Editing a nanobody against a DUF6908 domain-containing protein

The target was a DUF6908 domain-containing protein from Bacteroidota.

Target sequence: MKKISQQATQIFSQIIDKMGNRSHMKLESSGYMPLTVELLSQFITTAAGQGRLYSLCHYYKLNGDLMRDPEMCFLVVDNRTEPNDFKQLHICPQMYQDDNFSKYEESIELENNAVMAFWPEIQHKHCVFANYWLNNLQQQGFIS

Starting nanobody, numbered sequentially along the chain: EVQLVESGGGLVQAGGSLRLSCVASGITIEKHFLAWYRQPPGNERDWVATIKNGGTNYADSVKGRFTVSRDNAKNTLYLQMNSLEPEDTATYYCWDFHLDIWGQGTLVTVSS

Co-folded model of the target and the binder:
Amino acid sequence: MKKISQQATQIFSQIIDKMGNRSHMKLESSGYMPLTVELLSQFITTAAGQGRLYSLCHYYKLNGDLMRDPEMCFLVVDNRTEPNDFKQLHICPQMYQDDNFSKYEESIELENNAVMAFWPEIQHKHCVFANYWLNNLQQQGFIS
Amino acid sequence: EVQLVESGGGLVQAGGSLRLSCVASGITIEKHFLAWYRQPPGNERDWVATIKNGGTNYADSVKGRFTVSRDNAKNTLYLQMNSLEPEDTATYYCWDFHLDIWGQGTLVTVSS
């Protein structure tokens, strides 16, 4: 399983902290499309422990249709005993969707709330994008 | 039709500099997520750097020495490599994330 970088993990952890017990949240920054954050599933069986599935998405409208630019899903396994032990916070890309390029890829296959398979090459490419995107979201003021 | 073509590789002494180019044709790269990778002899392809808009990211092994940039008017991605080390010897590839296409590569050899 390919994890996002430590810097991206720290940024994602701040998103999770802001979300708290909610299953849906919208982050805003002036001049940018809002970021929608959702908790899609929890108690997912993984080799590293129980996971949660989060979605991060920028939406726009095209002729009344809601379009993704992009959406990413992340499988999160939090094995931290202390909040700052980010090496024990495992965040792995699960899905990428971008309607501008008609692109949909899954790097982790989930079935019956369990990890069934993963594709390391696809997942690596998604990590490279996620590391950029999370840093960009922080710089744009979505995280503070 | 859609192609990425790298150039600018060659033989350089340790401590030297090179600038690699990746010219795109058949697409406009301005809004694309682009990356440089390298494949050392006998090893797997390793990520080096990414660029989208003005945002960049670098592998730890090249931070502070390499700079990725883009010229939208020339539809070209660049990699400026400074303070080169023998460990930087590799074939360098450009990659478009959105189309999942690679260039043919350009060889960089760094001698002691």

Every structure and every effect on binding described here came from computation, not experiment.

The first mutant took the starting design as its template and changed K to L at position 52, N to D at 53 and F to R at 97. It was predicted to bind far more weakly, with no reliable placement on the target. The binder's K52, in CDR2, had rested against target Y132, while N53 had no stable partner. Its F97, in CDR3, had nestled among target Y96, K103, K125, H126 and F129. Arginine may have been unwelcome beside those lysines, but the edits were not separated.

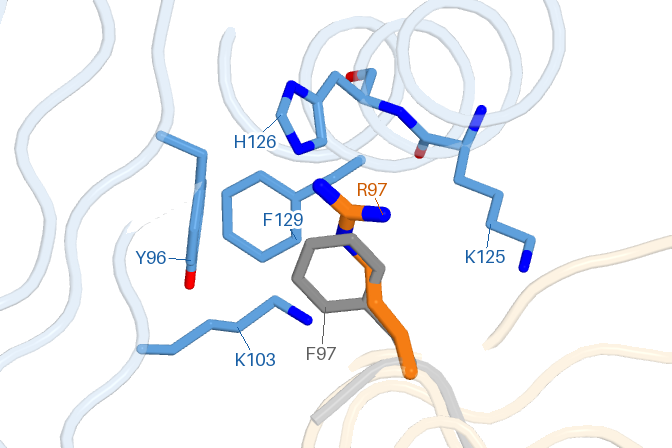
F to R at 97, overlaid on the template's pose near target Y96, K103 and F129, with the old side chain gray, the new one orange and target residues blue. The close-ups each come from a single predicted structure, whose polar contacts are dashed; the text follows the consensus of the predictions, so the two can differ.

Next came F to G at position 33, G to A at 55 and F to V at 97. The predicted result was a large loss in affinity, again without a dependable pose. The binder's F33, in CDR1, had lain against target V128, F129 and Y132, whereas G55 only grazed Y132. Losing both rings plausibly stripped away much of the hydrophobic contact.

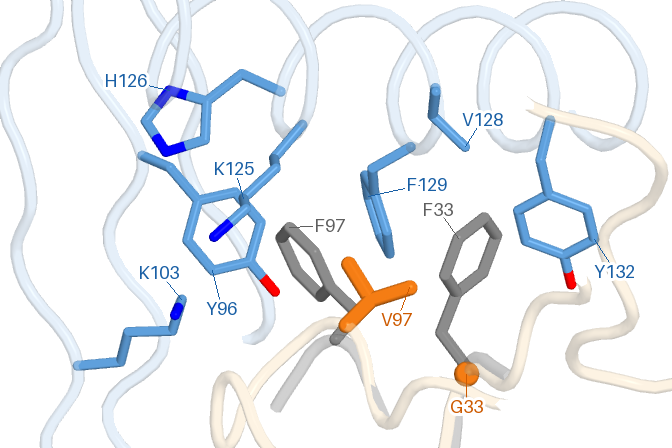
F to V at 97 and F to G at 33, overlaid on the template's pose near target Y96, F129 and Y132.

For F to Y at position 33, N to R at 57 and F to I at 97, the computed outcome against the template was a heavy loss. No convincing complex formed. The binder's N57 had merely brushed target N131 and Y132, so suspicion fell on the two phenylalanine edits, though neither could be singled out.

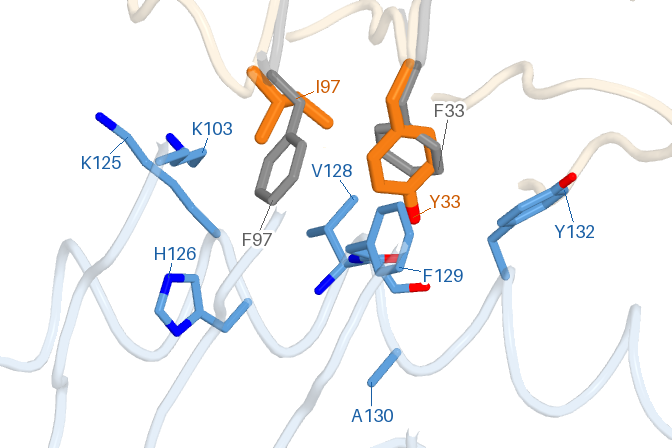
F to I at 97 and F to Y at 33, overlaid on the template's pose near target K103, F129 and Y132.

The mutant with D to S at position 100 was predicted to be much the weaker binder, and its pose was uncertain. The binder's D100, in CDR3, had formed a salt bridge with target K125. Serine has no charge, so the bridge apparently mattered more than any repulsion from nearby target E105.

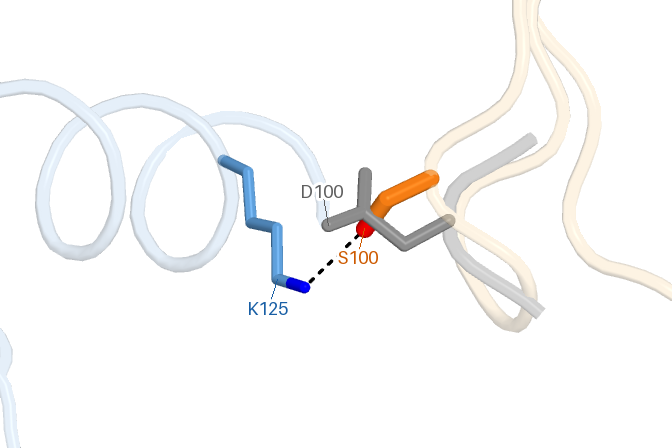
D to S at 100, with target K125.

Changing only F to Q at position 97 brought a steep drop in predicted affinity and no settled pose. Glutamine could in principle keep the backbone hydrogen bond to target K103, which suggested that the missing ingredient was the ring itself.

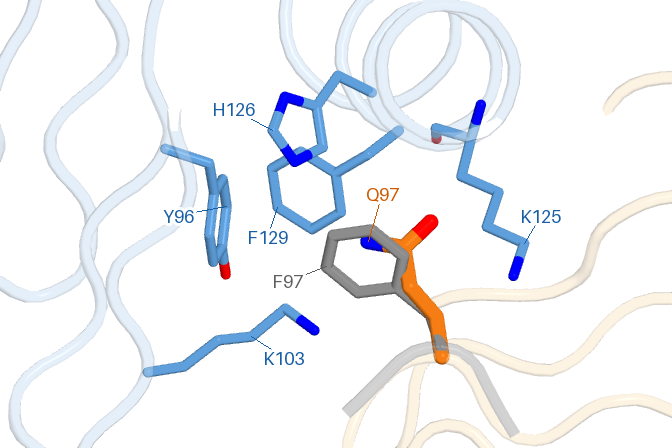
F to Q at 97, overlaid on the template's pose near target Y96, K103 and F129.

With F to Y at position 33, W to D at 95 and D to W at 100, the modelled outcome was a large loss. The binder's W95 and D100 had both engaged target K125, through packing and charge. This mutant disturbed both, along with F33, and had no trustworthy pose to help apportion the damage.

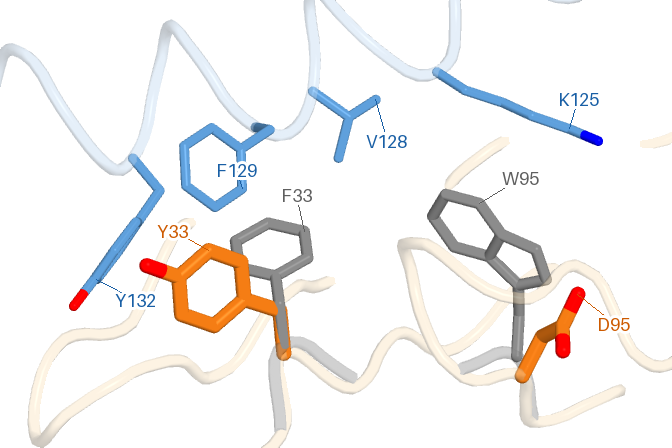
F to Y at 33 and W to D at 95, overlaid on the template's pose near target K125, V128 and Y132.

The mutant with K to M at position 52 was predicted to be the stronger binder, and it became the template. Methionine kept the contact with target Y132, and a backbone hydrogen bond to that residue appeared. A flexible, uncharged side chain may have suited this aromatic surface better.

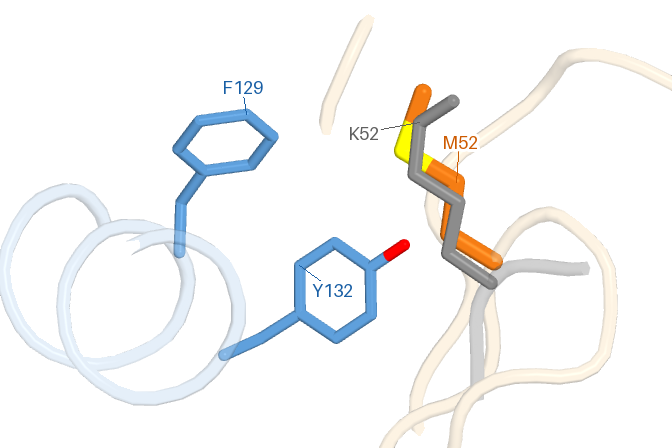
K to M at 52, with target F129 and Y132.

On this template, F to E at position 97 gave a large loss in computed affinity and no credible pose. An acid might have paired with target K103, but charge seemed a poor substitute for a ring against target Y96, H126 and F129.

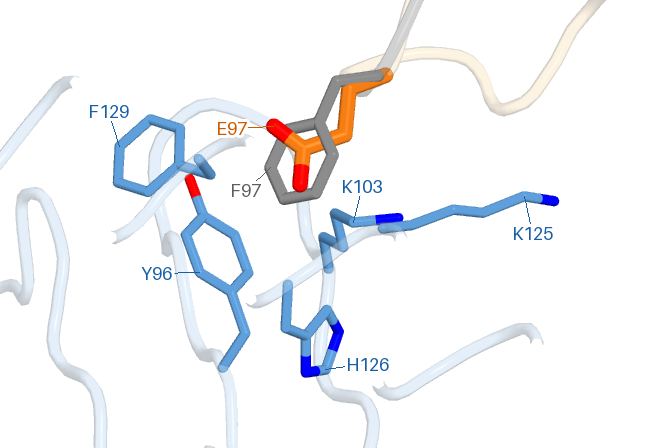
F to E at 97, overlaid on the template's pose near target Y96, K103 and F129.

For D to G at position 100, the predicted outcome was a severe loss, with the binder's placement unresolved. Like serine, glycine removed the salt bridge to target K125, and it may also have loosened the loop.

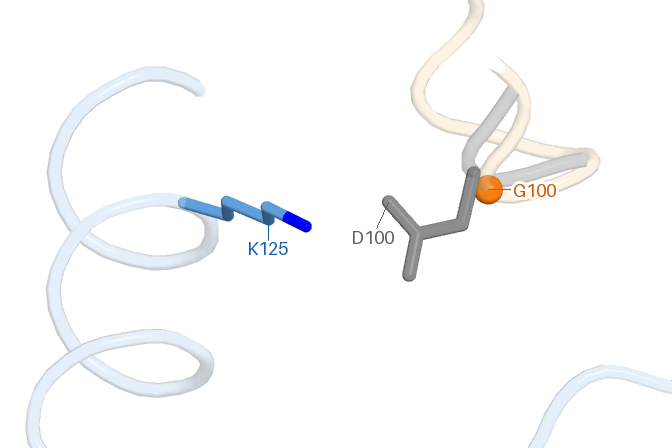
D to G at 100, with target K125.

The mutant with W to Y at position 95 was predicted to bind neither more nor less strongly, so the template stood. Tyrosine leaned on target K125 as tryptophan had. Either ring could apparently cover the lysine's hydrocarbon stem.

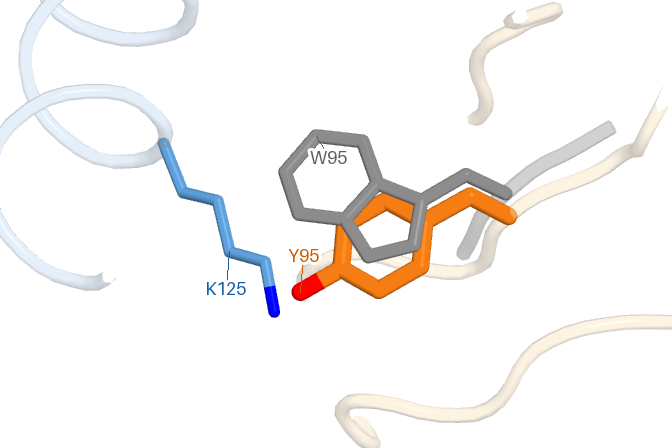
W to Y at 95, with target K125.

Combining T to S at position 50, N to R at 53 and G to A at 55 left predicted affinity about the same. In CDR2, A55 settled against target Y132, while S50 and R53 lost their predecessors' faint contacts with it. These small shifts may have cancelled out, and none of the edits was kept.

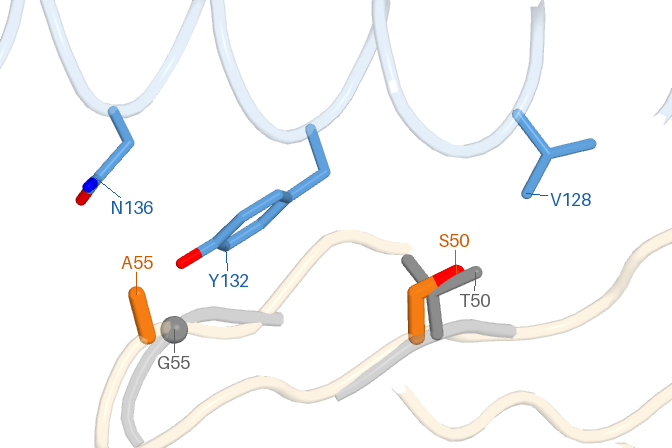
G to A at 55 and T to S at 50, with target V128, Y132 and N136.

For F to D at position 97, the computed outcome was another large loss, without a reliable pose. Short, charged aspartate presumably could not fill the ring's place among target Y96, H126 and F129.

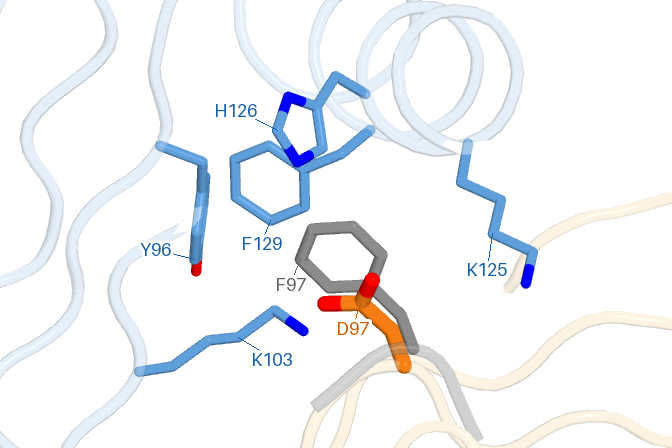
F to D at 97, overlaid on the template's pose near target Y96, K103 and F129.

The mutant with H to R at position 32, M to K at 52 and N to D at 57 was predicted to be the weaker binder and was set aside. The binder's R32 still met target F101, and its K52 kept both the packing and the backbone bond to target Y132, so that bond did not require methionine. D57 lost a slight contact with Y132, while the binder's D100 gained packing against target K125. The contacts did not explain the decline, although restoring lysine undid an earlier gain.

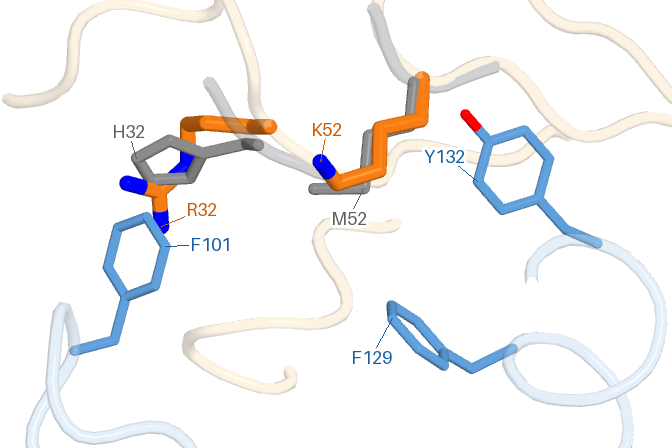
M to K at 52 and H to R at 32, with target F101, F129 and Y132.

Changing N to L at position 57 brought a gain in predicted affinity, and this mutant became the template. Where asparagine had skimmed target N131 and Y132, leucine pressed against both, probably burying more of that helix. The binder's T50 also closed on target Y132, and its D100 on target K125.

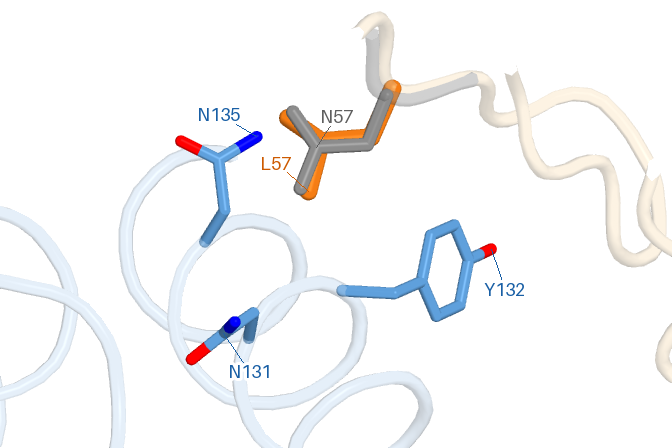
N to L at 57, with target N131, Y132 and N135.

For K to G at position 31, N to G at 53 and H to D at 98, the modelled outcome was a gain, and all three were carried forward. The binder's D98 kept histidine's contact with target F101 and added a salt bridge to target R68. Its K31 had only grazed F101, but G31 made a backbone hydrogen bond to R68, while position 53 remained unengaged. The binder's E30 also hydrogen-bonded to target N63, and M52 reached target Y60 and R68. Removing a positive charge and adding a negative one plausibly suited that arginine, but no edit was tested alone.

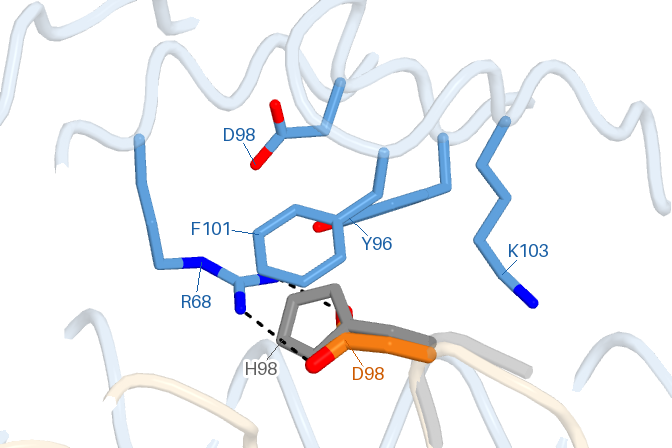
H to D at binder position 98, with target R68, Y96, F101, K103 and the target's own D98.

The mutant with F to W at position 33 was predicted to bind far more weakly and could not be placed with confidence. The larger ring probably did not fit where phenylalanine had met target V128, F129 and Y132.

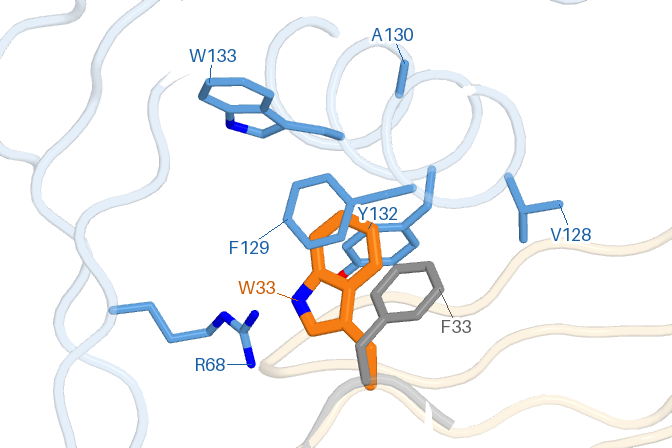
F to W at 33, overlaid on the template's pose near target V128, F129 and Y132.

The best design therefore carried G31, M52, G53, L57 and D98. It had a confidently modelled interface and was predicted to bind far better than the start.

Final sequence: EVQLVESGGGLVQAGGSLRLSCVASGITIEGHFLAWYRQPPGNERDWVATIMGGGTLYADSVKGRFTVSRDNAKNTLYLQMNSLEPEDTATYYCWDFDLDIWGQGTLVTVSS

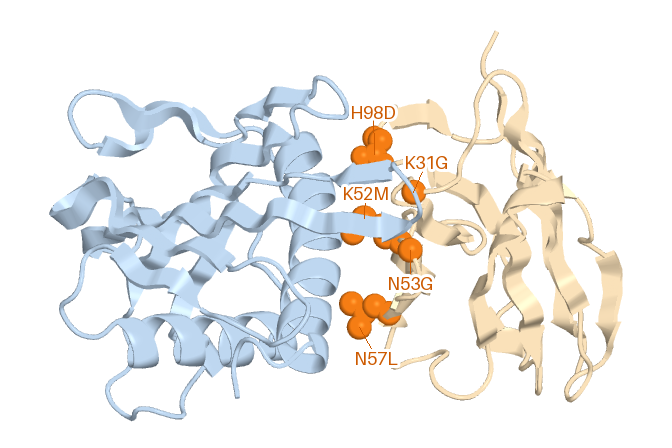
The final complex, with the target pale blue, the binder pale orange and the changed side chains as orange spheres.

So what did this target want? The predictions favored phenylalanine at binder positions 33 and 97, on either side of target F129, and aspartate at 100 to pair with target K125. Binder position 95 accepted either tryptophan or tyrosine. Around target Y132, they favored the hydrophobic side chains of binder M52 and L57, and near target R68, binder D98 with G31, tested only together with G53. Framework residues Y37 and W47 met target H124 and V128 but were never varied. The predictions argued against polar or charged residues at binder position 97, tryptophan at 33 and losing the acid at 100.